The target was a carboxypeptidase regulatory-like domain-containing protein from Chitinibacteraceae.

Target sequence: MTRFRKMGTYGALWLALAAPLFAADPAAQPNFVTGGVGDEELASLNAVKPQYNVRLLLTQKDGAYIAGVPVTIVDRKGATVLEAESKGPHLFVQLPDGSYRISATYEGKTLARSVSVKGNAARNVHFAW

Starting nanobody, numbered sequentially along the chain: QVQLVESGGGLVQAGGSLRLSCAASGRTSSIFSMGWFRQAPGKEREFVAVVFWLGGITDYAHSVKGRFTISRDNAKNTVYLQMNSLKPEDTAVYYCAVQTAGSKSGKYDYWGQGTQVTVSS

Backbone model:
């Protein structure tokens, strides 16, 4: 009992265990980045782009960029895997292998696209309103 | 500041082809997209085609899709508009435009001088 003082050392690993399932990896929490307003944000997105396998571009029909777009991604079972608002024309997300449906809404109009993700092959998705 | 120089306009018979070029110079590291617009006499300027720098995605106005192709040469900061199967209604002044990452949403910041394209029947 005392060995597990508020401890739950879960499995009481002596001390060796470093961060099993229980430890949160802060790098694993942000599954996405968004932005691209201003030179500095654009440069930062370009630098991290290879870490993301689904890459959204959000614009008007004439190519003018937009921001503040609610984006929802659901998996094949309909479970929500991302719910975020864009902070610029770009939203990059790292998704596990699988099939997804991506929805984005601008000025009351919702556009949607289905994508299949496999490995690190990038999927570029352009929504234009 | 970005400066844009268009070239390649001219007179061509219907069904023919032209290739427009737009060379960008100045602060080109901030380019978000480059595009083509056109304006016929008495009409409003209209979107034709765009290429986005990050990712290389392209898009087109419905009226030119399948006939026009936009491409870019990253080494020269130059975009091209290959115009095939030209029609008299394609007659216009064609403008190159740039949207920089620092611009406000909905704006293209810099525009070229325009190049005339005339398609005769």
């Amino acid at each position: 009992m005392t060995r597990f003082r508020k401890m739950g050392t879960y499995g009481a690993l002596w001390l060796a265990l470093a961060a099993p399932l229980f430890a949160a990896d802060p790098a694993a929490q942000p599954n996405f980045v968004t932005g691209g307003v201003g030179d500095e944000e654009l440069a930062s997105l370009n630098a991290v782009k290879p870490q993301y396998n689904v890459r959204l571009l959000l614009t008007q029909k004439d190519g003018a960029y937009i921001a503040g777009v609610p984006v929802t991604i659901v998996d094949r079972k309909g479970a929500t895997v991302l719910e975020a608002e864009s902070k610029g024309p770009h939203l990059f997300v790292q998704l596990p292998d699988g099939s997804y449906r991506i929805s984005a809404t601008y000025e009351g109009k919702t556009l949607a696209r289905s994508v299949s993700v496999k490995g690190n092959a990038a999927r570029n998705v352009h929504f234009a309103w | 500041q970005v400066q844009l120089v268009e070239s390649g306009g001219g007179l061509v018979q219907a069904g023919g082809s032209l290739r427009l070029s737009c060379a960008a110079s100045g602060r080109t590291s901030s380019i978000f997209s480059m595009g083509w617009f056109r304006q016929a006499p008495g009409k409003e300027r209209e979107f034709v085609a765009v290429v986005f720098w990050l990712g290389g995605i392209t898009d087109y106005a419905h009226s030119v899709k399948g006939r026009f192709t936009i491409s870019r040469d990253n080494a020269k900061n130059t975009v091209y508009l290959q115009m095939n199967s030209l029609k008299p209604e394609d007659t216009a002044v064609y403008y190159c435009a740039v949207q920089t990452a620092g611009s406000k949403s909905g704006k293209y910041d810099y525009w070229g001088q325009g190049t005339q394209v005339t398609v005769s029947s």

Every structure and outcome here was a computed prediction, and none was measured at the bench.

The first candidate, Val50→Lys + Leu54→Tyr + Ser105→Leu, sharply reduced predicted binding. In the starting binder's CDR2, Val50 had grazed target Gly63, and Leu54 had rested against target Asn46, Lys49 and His90. In CDR3, Ser105 had hydrogen-bonded to the backbone of target Tyr65, which a leucine side chain cannot do. The candidate could not be placed reliably, and no single replacement could be blamed.

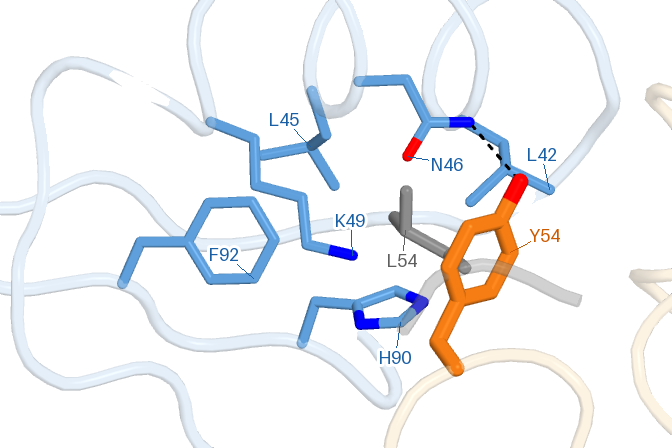
Leu54→Tyr near target Asn46, Lys49 and His90, with the old side chain gray, the new one orange and target residues blue. Only one of the repeated predictions is pictured each time, with dashes for its possible hydrogen bonds; some don't hold up in repeat predictions, and the text doesn't count them.

Ser30→Arg + Gln99→Asn was expected to be a much weaker binder than the start. Ser30, in CDR1, had brushed target Asp39 and Leu42, while Gln99, in CDR3, had lain against target Ala64 and Tyr65, hydrogen-bonding to the latter's backbone. The shorter asparagine may have fallen out of reach, or the arginine may have crowded its neighbors, but no trustworthy pose emerged to settle it.

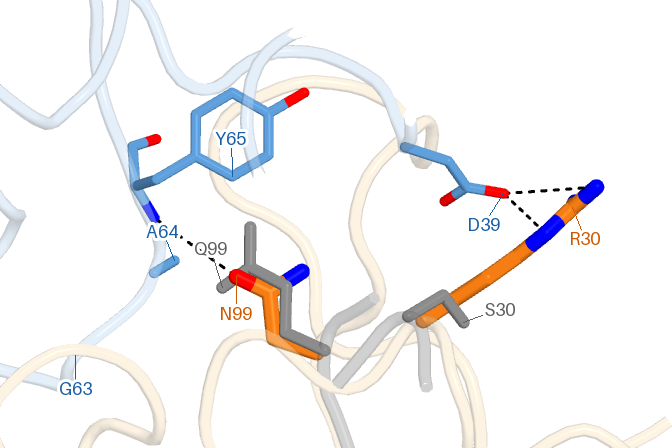
Ser30→Arg + Gln99→Asn with target Asp39, Ala64 and Tyr65.

Asp59→Gly, alone in CDR2, was predicted to destabilize the complex severely. The aspartate had leaned on target His126, and without it the binder's placement became uncertain. Losing that contact, or loosening the backbone with glycine, could have been responsible.

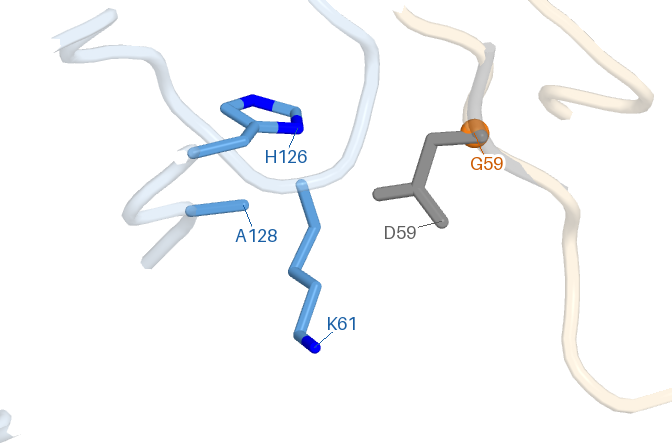
Asp59→Gly, laid onto the earlier pose, beside target Lys61, His126 and Ala128.

With Asp59→Glu + Gln99→Val, predicted binding improved greatly, and this candidate became the current lead. The longer Glu59 met target Lys61 instead of His126, bringing an acid near a positive charge. Val99 gave up the glutamine's hydrogen bond and its contact with target Ala64, but kept a compact hydrophobic group against target Tyr65. Elsewhere some packing was lost, while binder Ser33 gained a hydrogen bond to the backbone of target Gly63 and binder Phe32 reached target Thr59. Neither replacement could be credited separately.

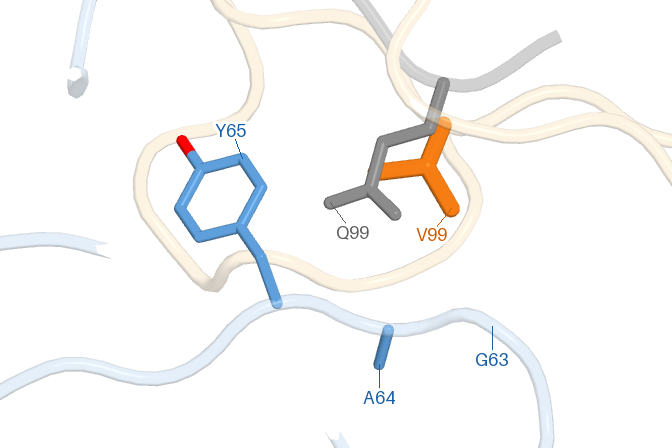
Gln99→Val beside target Gly63, Ala64 and Tyr65.

Ser103→Lys, in CDR3 of that lead, greatly reduced predicted binding. Both residues hydrogen-bonded to target Tyr65 through their own backbone, so the contacts did not explain the loss.

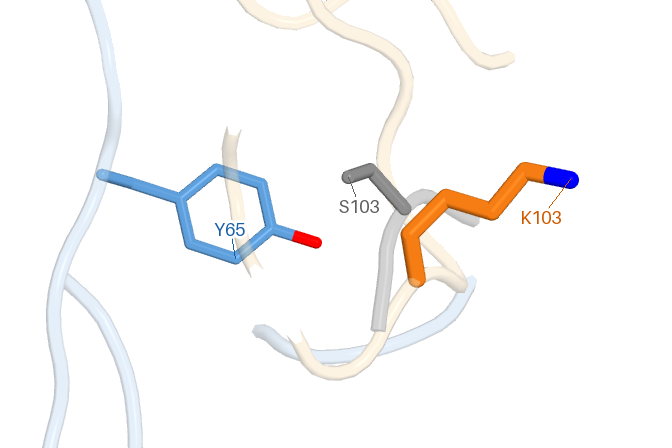
Ser103→Lys next to target Tyr65.

Ala101→Tyr, also in CDR3, was predicted to stabilize the complex and was carried forward. The alanine had used its backbone to hydrogen-bond with target Gly38 and Tyr65. Tyrosine kept the Gly38 bond, nestled against target Gly36, Gly38, Leu42, Pro89 and His90, and hydrogen-bonded to that histidine. Binder Ser30 also gained hydrogen bonds to target Asp39. A large ring with a polar tip apparently suited space that alanine had left empty.

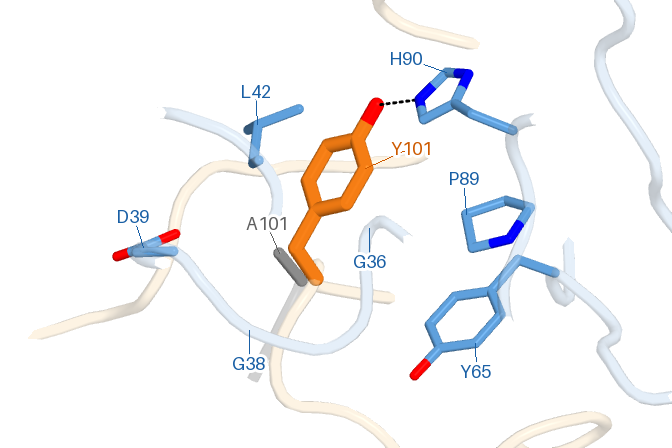
Ala101→Tyr among target Gly36, Gly38, Leu42, Pro89 and His90.

Phe32→Tyr, in CDR1, was expected to give a far weaker binder than the current lead. The phenylalanine had sat among target Leu57, Thr59, Tyr65 and Pro89, and the tyrosine version found no dependable pose. Since only a hydroxyl had been added, this largely nonpolar pocket probably lacked either room or a hydrogen-bond partner for it.

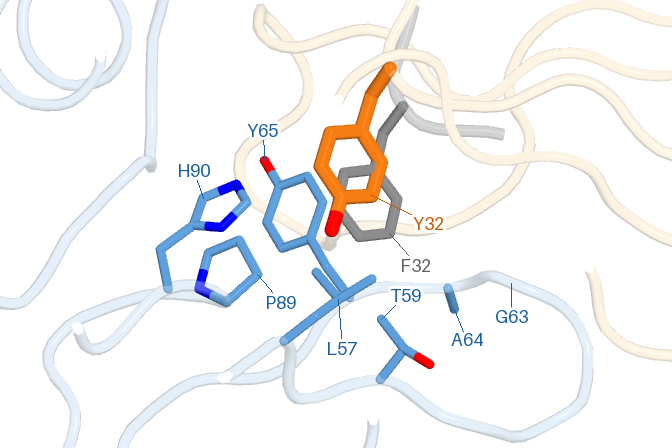
Phe32→Tyr amid target Leu57, Thr59, Tyr65 and Pro89.

For Phe32→Tyr + Ile57→Phe, predicted binding fell steeply. Here Tyr32 touched the same target residues as the phenylalanine had, and in CDR2, Phe57 extended the isoleucine's contact with target His126 to target Leu57, Asn124 and Val125. Binder Arg27 formed a salt bridge with target Asp39 as binder Ser30 lost its bonds there. The wider contact evidently did not offset the likely cost of burying the hydroxyl.

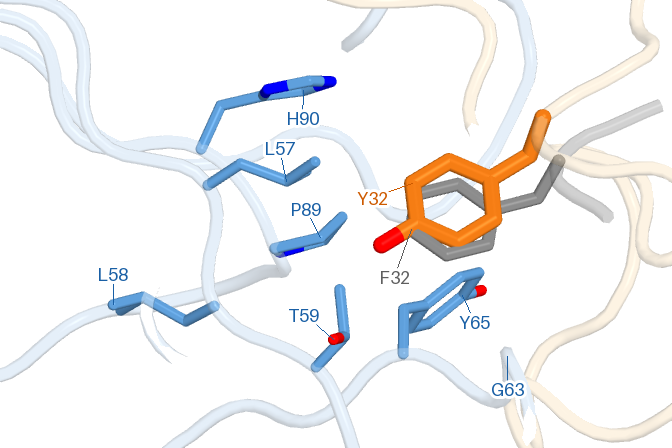
Phe32→Tyr with target Leu57, Leu58, Thr59, Tyr65 and Pro89.

Tyr101→Gly + Ser103→Tyr was predicted to destabilize the complex heavily, leaving no reliable arrangement of the two chains. Glycine removed the ring that had lain against target Leu42, Pro89 and His90, while tyrosine added bulk where the serine's backbone had bonded to target Tyr65. Either could have hurt.

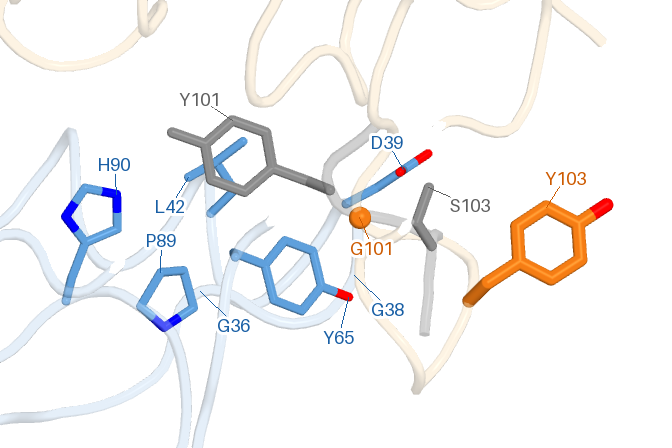
Tyr101→Gly + Ser103→Tyr near target Gly38, Leu42, Tyr65 and His90.

Ile57→Phe by itself reduced predicted binding. The ring reached target Asn124 and Val125 as well as His126, but binder Ser30 lost its hydrogen bonds to target Asp39, and binder Tyr101 its packing against target Gly38. A local gain seemed to have been paid for elsewhere in the interface.

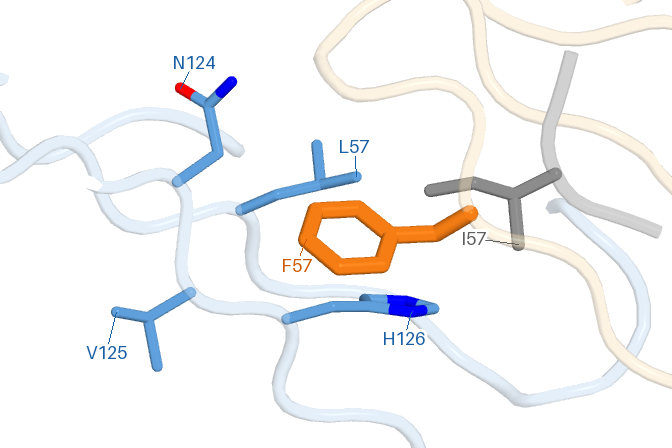
Ile57→Phe alongside target Asn124, Val125 and His126.

Ser33→Asp + Ser103→Asp + Lys104→Gln was expected to bind much more weakly, and its pose was uncertain. Binder Ser33 had hydrogen-bonded to the backbone of target Gly63, while binder Ser103 had bonded to target Tyr65 and Lys104 had skimmed it. Putting acids at close polar contacts may have been costly, although the three effects could not be separated.

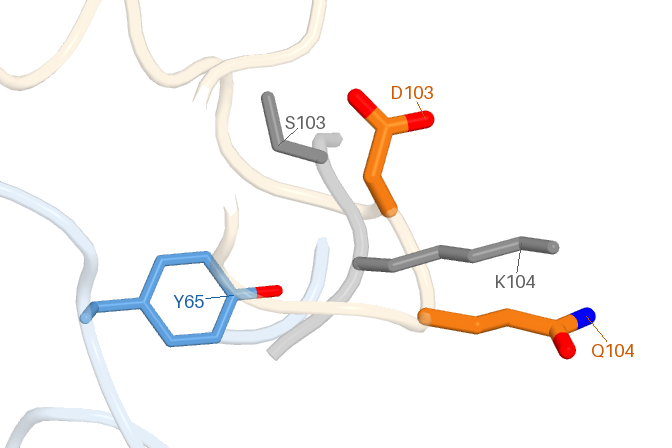
Ser103→Asp + Lys104→Gln, laid onto the earlier pose, beside target Tyr65.

Leu54→Phe + Ile57→Phe + Lys104→Ala improved predicted binding and became the current lead. Binder Leu54 had by then been resting on target Leu57 alone, whereas Phe54 spread across target Arg55, Leu57, His90, Phe92 and Asn124. Phe57 again covered target Asn124 through His126, and Ala104 gave up the lysine's faint touch on target Tyr65. Binder Glu59 also reached target His126 and Ala128. A flat ring at binder position 54 plausibly suited these target strands, but its share was not isolated from those of Phe57 and Ala104.

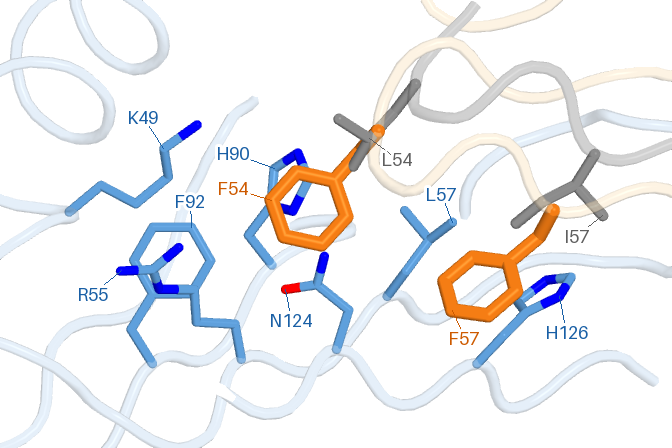
Leu54→Phe + Ile57→Phe with target Arg55, Leu57, His90, Phe92, Asn124 and His126.

Phe32→Leu + Phe54→Ile + Gly106→Thr brought a large drop in predicted binding. Of its target neighbors, Leu32 retained only Tyr65, and Ile54 merely grazed target Lys49, Leu57 and His90. In CDR3, Thr106 pressed against target Tyr65 in place of the glycine's backbone-to-backbone hydrogen bond. The aliphatic side chains seemed unable to cover what the rings had, and the lost bond may have added to the damage.

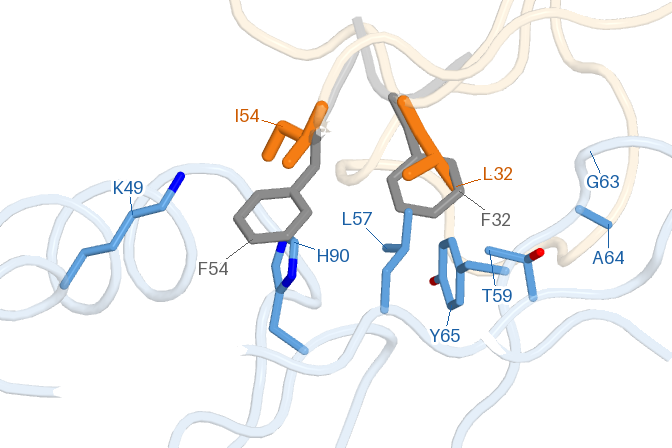
Phe32→Leu + Phe54→Ile near target Lys49, Leu57, Thr59, Tyr65 and His90.

Ser29→Ile, in CDR1, was predicted to destabilize the complex greatly. The serine had only brushed target Leu42, and the isoleucine made no steady contact, yet the pose moved. Binder Ile31 now met target Leu42 and Ala43, while binder Phe32 came away from target Leu57, Thr59 and Tyr65. The bulkier residue may have reshaped the loop that presented Phe32.

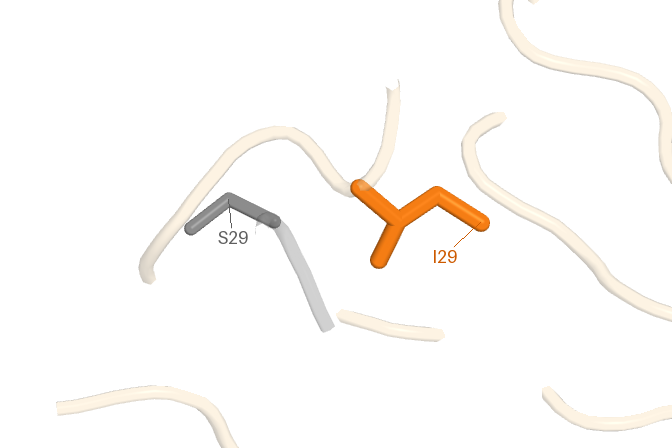
Ser29→Ile, with no target residue near enough to draw.

Phe54→Leu + Glu59→Asp, restoring two starting residues, was expected to be a weaker binder than the current lead. Leu54 kept target Leu57, His90 and Asn124 but lost Arg55 and Phe92. Asp59 kept target Lys61 but lost His126 and Ala128. Reach seemed to matter at one or both positions.

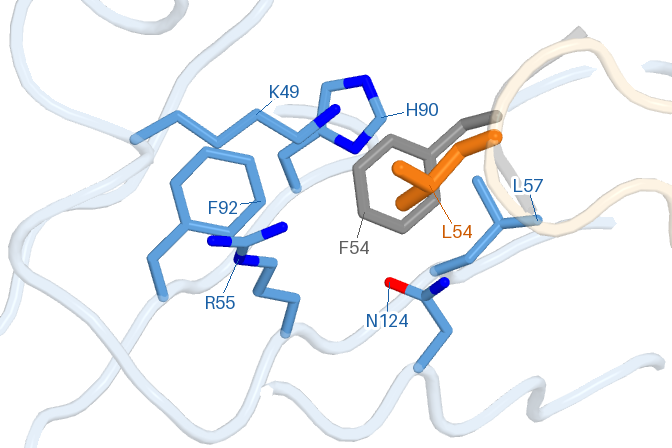
Phe54→Leu among target Arg55, Leu57, His90, Phe92 and Asn124.

The best design overall therefore carried Leu54→Phe + Ile57→Phe + Asp59→Glu + Gln99→Val + Ala101→Tyr + Lys104→Ala. Its interface was modelled with confidence, and its predicted binding was greatly improved over the start.

Its sequence was: QVQLVESGGGLVQAGGSLRLSCAASGRTSSIFSMGWFRQAPGKEREFVAVVFWFGGFTEYAHSVKGRFTISRDNAKNTVYLQMNSLKPEDTAVYYCAVVTYGSASGKYDYWGQGTQVTVSS

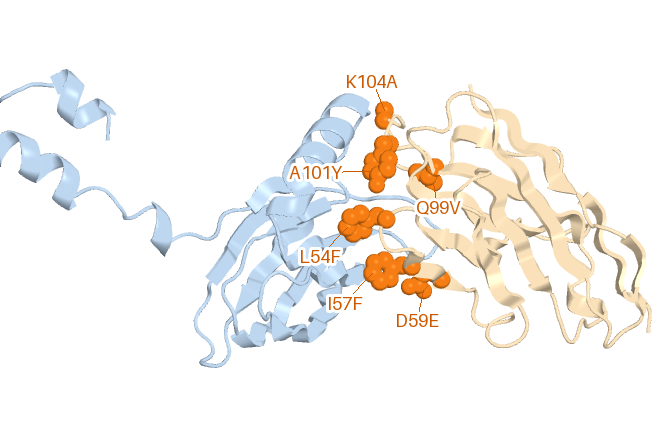
The whole final complex, with the target pale blue, the binder pale orange and side chains that differ from the start as orange spheres.

For this target, the predictions favored an interface carried by aromatic rings. Binder Phe32 sat among target Leu57, Thr59, Tyr65 and Pro89, with the unchanged binder Phe52 on the same patch, and binder Tyr101 combined packing with a hydrogen bond at target His90. As parts of combined replacements, they also favored Phe54 across the target's strands, a long acidic Glu59 toward target Lys61, and a compact Val99 against target Tyr65. Binder Phe57 was favored only together with Phe54 and Ala104. Around this core, binder Ser33, Ser103, Gly106 and Tyr108 hydrogen-bonded to the target loop from Asp62 to Tyr65.

On the binder, the predictions disfavored a hydroxyl on the ring at 32, glycine at 59, lysine at 103 and isoleucine at 29, as well as the combinations that removed the rings at 32, 54 or 101. Extra contact alone was not enough, and the favored designs all kept Phe32 in its pocket.